# An antibody Fv against an archaeal 4Fe-4S ferredoxin

The binder covers a short helix on this archaeal 4Fe-4S ferredoxin, the acidic loop that follows it, and a neighbouring pair of strands joined by a turn. All structures and binding outcomes here come from computation, and none has been tested experimentally.

Target: MELMSTNAKGKNIKGKKLLLYGSCLDENPQYLGGFEDYTKLSFCPEKEHINMAFYKLIAMMSVAEELVVITTDGSPHCVQMHYIAEDVLKYSERKFPLRHFVVQNGKMVEVSAEDVKLSRYLSKIKKLRGST

Starting design: VH: EVQLVESGGGLVQPGGSLRLSCAASGFTLSKYDMHWVRQAPGKGLEWVAYISGSGKYKYYADSVKGRFTISADTSKNTAYLQMNSLRAEDTAVYYCARYGYEDPSTENYYYAADYWGQGTLVTVSS VL: DIQMTQSPSSLSASVGDRVTITCRASQSILNYLAWYQQKPGKAPKLLIYSASRLQSGVPSRFSGSRSGTDFTLTISSLQPEDFATYYCQQVMNHPLTFGQGTKVEIK

Binder residues carry HC (heavy chain) or LC (light chain), numbered sequentially along each chain; unprefixed residues are the target's. Each trial is compared with the working design, the best so far.

## Contacts at the turn and the acidic loop

Trial 1. How does HC p.Tyr59Ser + LC p.Arg53His compare with the starting design?

Prediction: It probably underperforms by a wide margin. HC Tyr59 lies against Asn105 and Gly106 and hydrogen-bonds to the Gly106 backbone, while LC Arg53 forms a salt bridge with Glu36. The variant cannot be placed reliably, perhaps because serine is too short and histidine mostly uncharged.

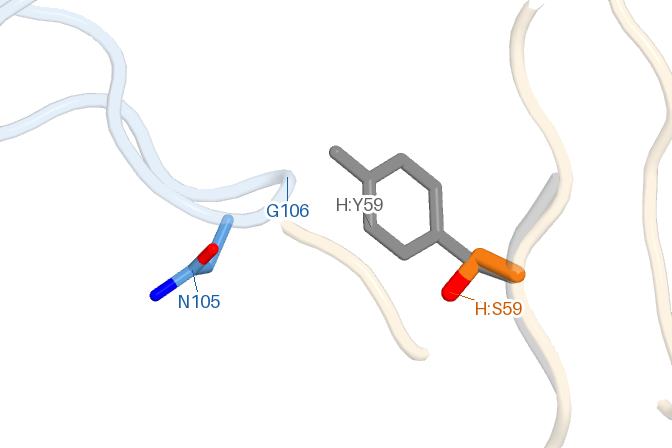
HC p.Tyr59Ser near Asn105 and Gly106, overlaid on the earlier pose, with old side chains gray, new ones orange and target residues blue. The close-ups each come from a single predicted structure, whose polar contacts are dashed; the text counts only contacts that most of the models share.

Trial 2. Does LC p.Tyr32Phe + p.Tyr49Arg + p.His94Phe still hold the target as well?

Prediction: Yes, and it is expected to hold better. LC Phe32 gives up the hydroxyl's backbone hydrogen bonds but stays against Tyr31, Gly33, Gly34, Phe35 and Met108. LC Arg49, in the framework, turns a glancing contact with Glu36 into a salt bridge. LC Phe94 trades a hydrogen bond to Gln30 for packing, keeps its backbone bond to Gly106 and adds one to Lys107. Although HC Tyr50 loses its bond to Asn28, all three mutations are carried forward.

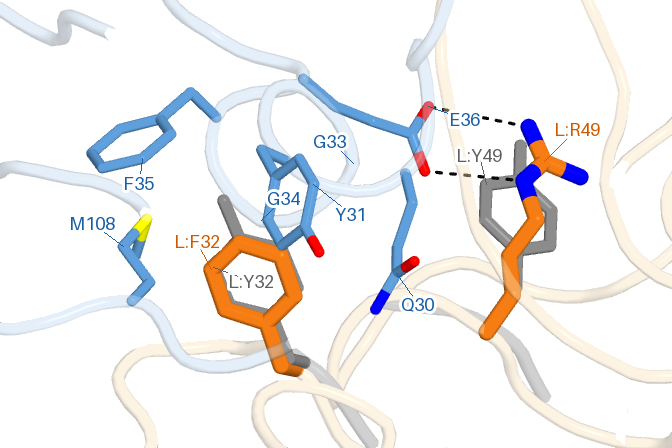
LC p.Tyr32Phe + p.Tyr49Arg with Tyr31, Phe35, Glu36 and Met108.

## The helix and its flanks

Trial 3. Does binding drop with HC p.Tyr57Asn + p.Tyr109Ser + p.Tyr111Leu?

Prediction: Yes, modelled binding drops. HC Asn57 exchanges packing against Asn28 for a hydrogen bond to the Glu27 backbone, and HC Leu111 still meets Gln30. HC Ser109 loses the ring's contact with Pro29 and Leu32, plausibly uncovering a nonpolar patch.

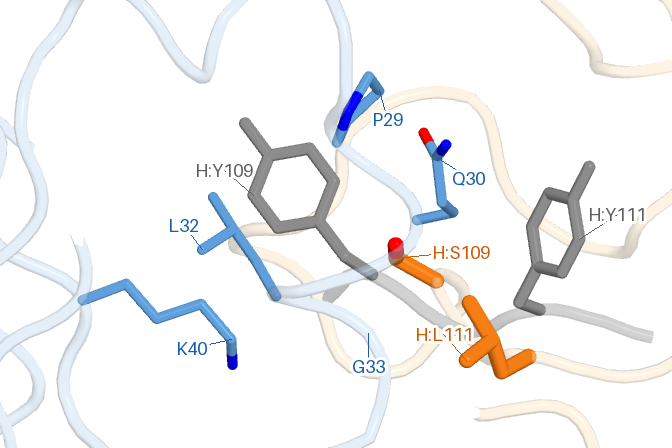
HC p.Tyr109Ser + p.Tyr111Leu with Pro29, Gln30 and Leu32.

Trial 4. Is HC p.Tyr109Lys + p.Tyr111Glu worth making?

Prediction: Probably not; binding is predicted to fall steeply. Charges replace the CDR3 rings covering Pro29, Leu32 and Gln30, and no dependable pose emerges. Burying charge against this uncharged patch is likely costly.

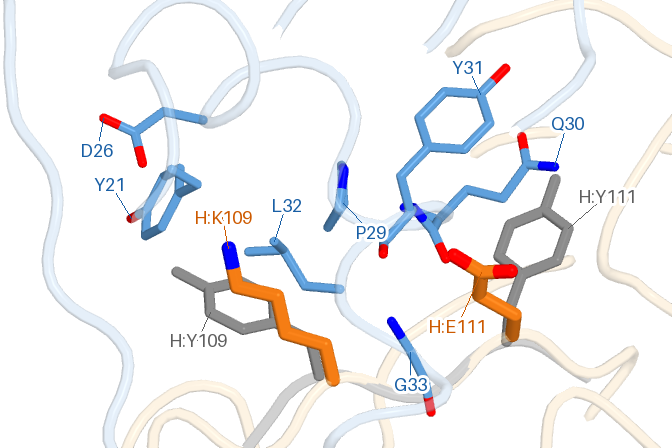
HC p.Tyr109Lys + p.Tyr111Glu, overlaid on the earlier pose, near Pro29, Gln30 and Leu32.

Trial 5. How does HC p.Tyr57Asn + LC p.Ser50Thr + LC p.Asn93Ile compare with the working design?

Prediction: It probably does far worse. Beforehand, HC Tyr57 touches Asn28, LC Ser50 hydrogen-bonds to Glu36 and the Gly33 backbone, and LC Asn93 bonds to the Met108 backbone. The variant's placement is uncertain, but threonine's extra methyl may crowd the loop, and isoleucine's side chain cannot hydrogen-bond.

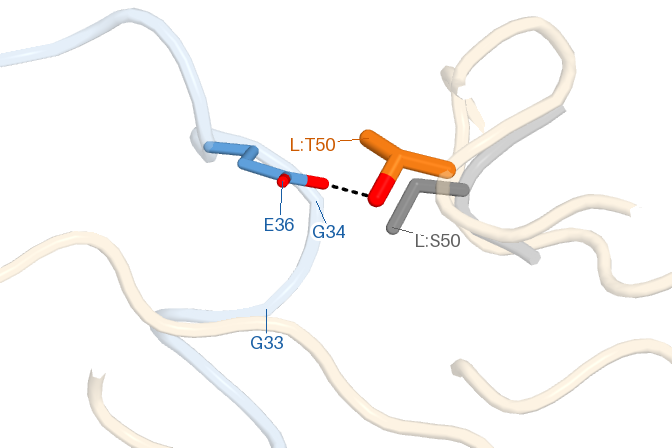
LC p.Ser50Thr with Gly33, Gly34 and Glu36.

## LC CDR1 and the strands

Trial 6. Does HC p.Glu107Gly + LC p.Leu30Glu keep its grip?

Prediction: Yes, with a firmer computed hold. LC Glu30 gives up leucine's contact with Phe35, retains Phe101 and forms a salt bridge with Arg99, which may outweigh repulsion from nearby Glu110. HC Gly107 loses only faint contacts with Met1 and Lys40. Both mutations join the working design.

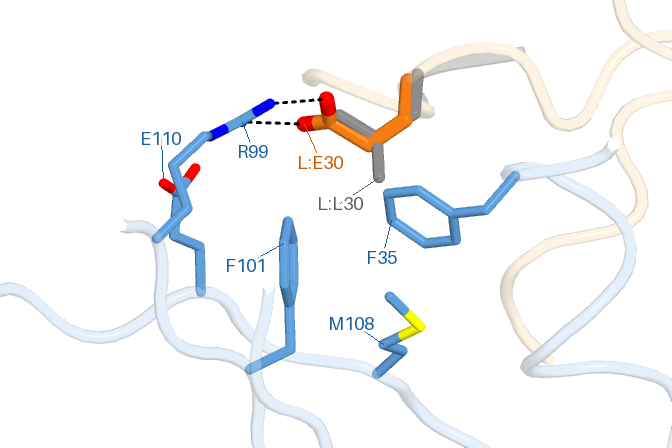
LC p.Leu30Glu with Phe35, Arg99, Phe101 and Glu110.

Trial 7. Does HC p.Ser52Gly + LC p.Glu30Gly reduce binding?

Prediction: Yes, a sharp drop is predicted. Neither glycine keeps a stable target contact. HC Ser52 only grazes Glu27, so losing LC Glu30's hold on Arg99 and Phe101 seems the likelier cause.

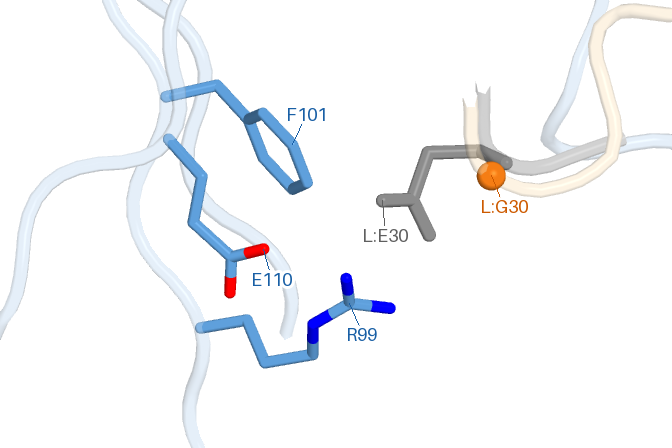
LC p.Glu30Gly with Arg99, Phe101 and Glu110.

## Around HC CDR3 and LC CDR2

Trial 8. Would HC p.Tyr111Lys + LC p.Arg53Thr pay off?

Prediction: Probably not; much weaker binding is expected. HC Lys111 keeps the Gln30 contact and adds a hydrogen bond, but LC Thr53 loses arginine's salt bridge, now with Asp37, and scarcely reaches Glu36. HC Tyr109 also leaves Leu32, suggesting disruption at both helix and loop.

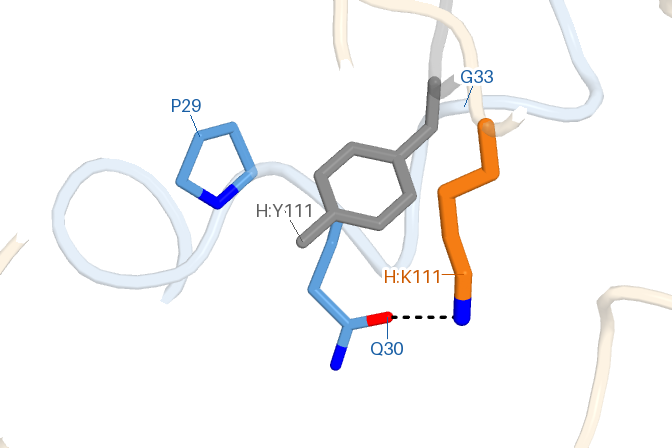
HC p.Tyr111Lys with Pro29, Gln30 and Gly33.

Trial 9. How does HC p.Tyr57Thr + p.Tyr109Trp measure up?

Prediction: It probably matches the working design, which stays unchanged. HC Thr57 hydrogen-bonds to Asn28 in place of ring packing. HC Trp109 loses Gly33 but still covers Pro29 and Leu32, so another aromatic seems acceptable there.

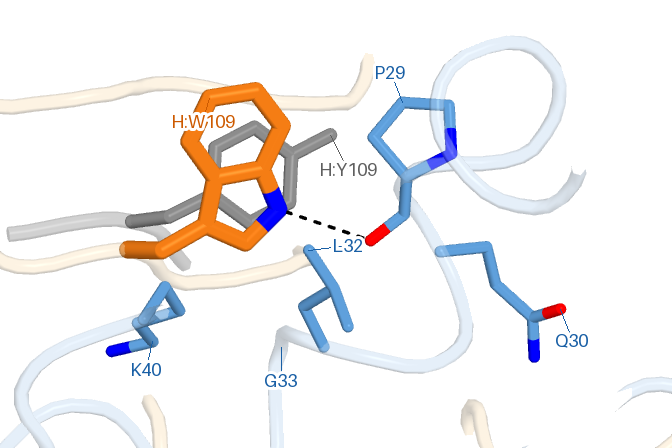
HC p.Tyr109Trp with Pro29, Leu32 and Gly33.

Trial 10. Does HC p.Ala113Gly + LC p.Arg49Tyr hold on as well?

Prediction: No, it is expected to hold less well. Restoring LC Tyr49 removes the Glu36 salt bridge, and LC Arg53 loses its own with Asp37. This suggests the loop favors positive charge, though HC Gly113, which like the alanine has no lasting target contact, could loosen CDR3.

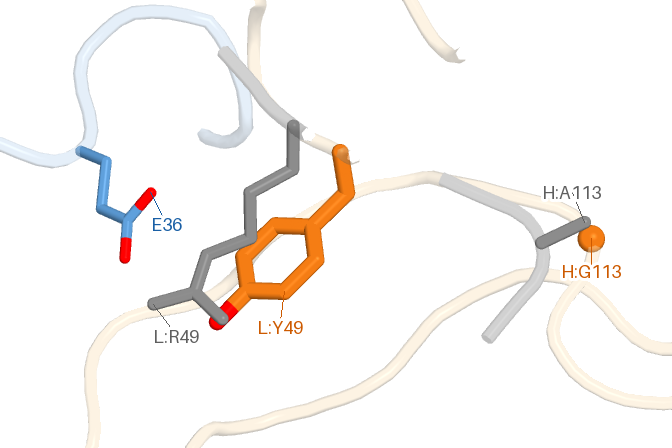
LC p.Arg49Tyr + HC p.Ala113Gly with Glu36.

## Backbone contacts at the turn and loop

Trial 11. Does binding fall with HC p.Tyr59Phe + LC p.Ser50Asn + LC p.Asn93Ile?

Prediction: Yes, computed binding falls heavily. HC Phe59 still lies against the turn but lacks the hydroxyl that bonds to Gly106. LC Ile93 loses the Met108 backbone bond, while LC Asn50 preserves the bonds to Gly33 and Glu36. The binder shifts, perhaps because the lost bonds hold it in register.

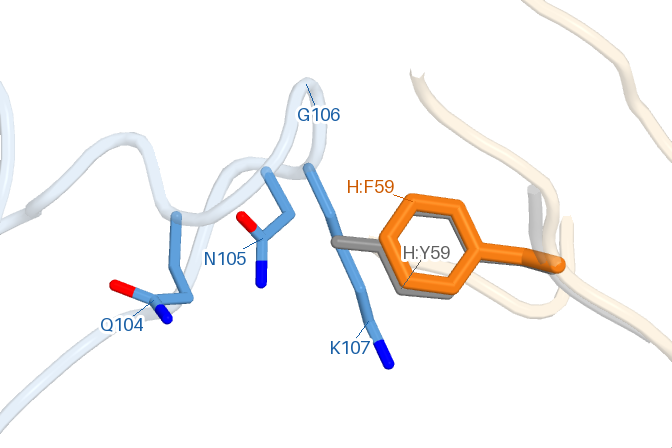
HC p.Tyr59Phe with Asn105, Gly106 and Lys107, the old binder overlaid on the new pose.

Trial 12. Is HC p.Ser52Thr + LC p.Phe32Ile worthwhile?

Prediction: Probably not; a large loss is predicted. HC Thr52 remains marginal, brushing Glu27 and Asn28. LC Ile32 retains only Gly34 from the ring's broad footprint, and HC Tyr59 loses its Gly106 bond. A branched side chain seems a poor substitute for a flat ring against this glycine-rich surface.

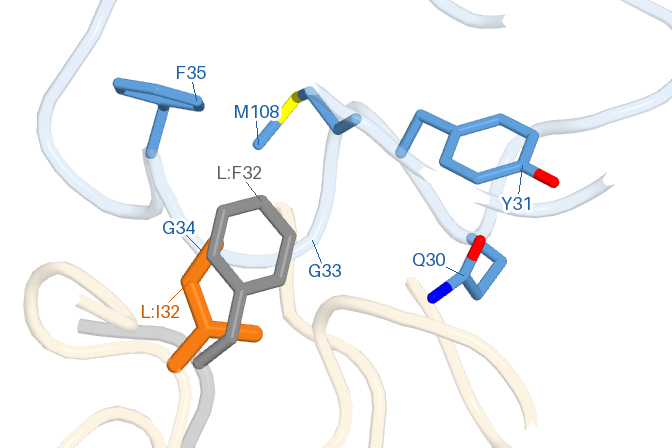
LC p.Phe32Ile with Tyr31, Gly33, Gly34, Phe35 and Met108.

## LC CDR3 and its surroundings

Trial 13. How does HC p.Glu102Lys + LC p.Leu96His fare?

Prediction: It probably outperforms the working design, and both mutations are kept. The contacts do not explain why: neither new residue steadily touches the target, LC Leu96's slight contact with Gln30 disappears, and LC Phe94 loses its Lys107 bond. The charge reversal might suit the acidic surface from a distance.

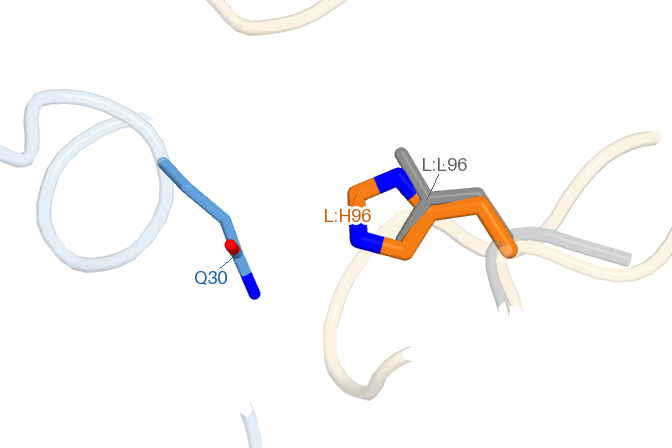
LC p.Leu96His with Gln30.

Trial 14. Does LC p.Arg53Asn + p.Asn93Trp hold just as well?

Prediction: No, its modelled hold is weaker. LC Trp93 retains the Met108 backbone bond and spreads across Lys107, Met108 and Val109. LC Asn53 replaces the Asp37 salt bridge with hydrogen bonds to Glu36 and Asp37, which may not make up for the lost charge.

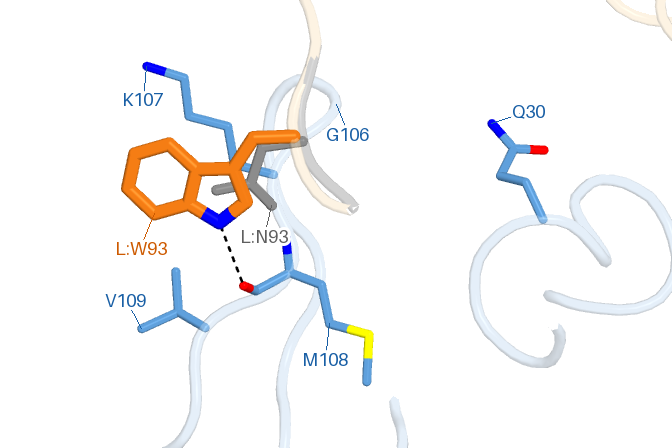
LC p.Asn93Trp with Lys107, Met108 and Val109.

Trial 15. Does LC p.Arg49Asn + p.Met92Gln weaken binding?

Prediction: Yes, a marked drop is predicted. LC Asn49 no longer engages Glu36, forfeiting the salt bridge. LC Gln92 still touches Met108, but its polar amide may suit that nonpolar neighbour less than methionine does.

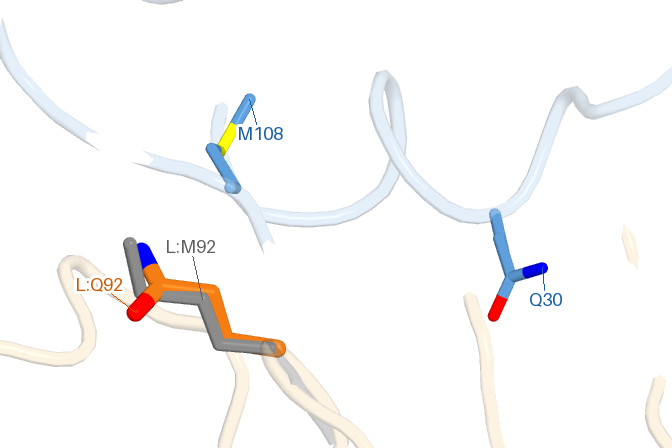
LC p.Met92Gln with Gln30 and Met108.

## The whole interface

The best design comes from trial 13. It carries HC p.Glu102Lys + p.Glu107Gly and LC p.Leu30Glu + p.Tyr32Phe + p.Tyr49Arg + p.His94Phe + p.Leu96His. Its interface is modelled with confidence, and it is predicted to bind far better than the start.

Final design: VH: EVQLVESGGGLVQPGGSLRLSCAASGFTLSKYDMHWVRQAPGKGLEWVAYISGSGKYKYYADSVKGRFTISADTSKNTAYLQMNSLRAEDTAVYYCARYGYKDPSTGNYYYAADYWGQGTLVTVSS VL: DIQMTQSPSSLSASVGDRVTITCRASQSIENFLAWYQQKPGKAPKLLIRSASRLQSGVPSRFSGSRSGTDFTLTISSLQPEDFATYYCQQVMNFPHTFGQGTKVEIK

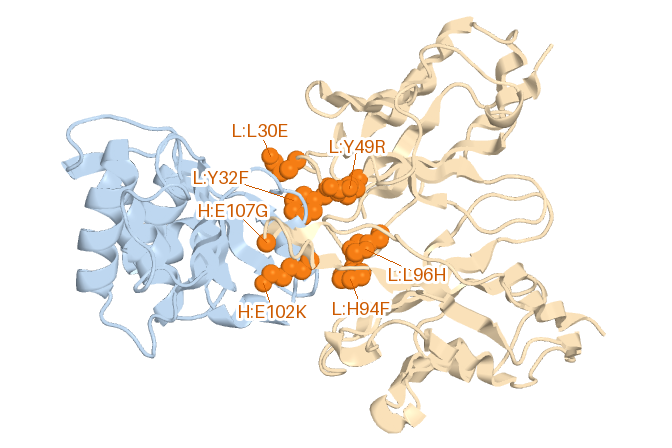
The final complex, with the target pale blue, the binder pale orange and side chains that differ from the start as orange spheres.

Because mutations come in groups, each position's preference is an inference. The predictions favor arginines at LC 49 and 53 facing Glu36 and Asp37, and glutamate at LC 30 facing Arg99. They favor aromatic rings at HC 109 and 111 over the helix, at LC 32 against the glycine-rich stretch, and at LC 94 beside Gln30 and Gly106. HC Tyr59, LC Ser50 and LC Asn93 supply hydrogen bonds to the target's backbone, and LC Met92 gives Met108 a nonpolar partner.

The changes to avoid are those that shrink the rings at HC 59, HC 109 or LC 32, put charge at HC 109 or 111, remove the salt bridges, or break those backbone hydrogen bonds.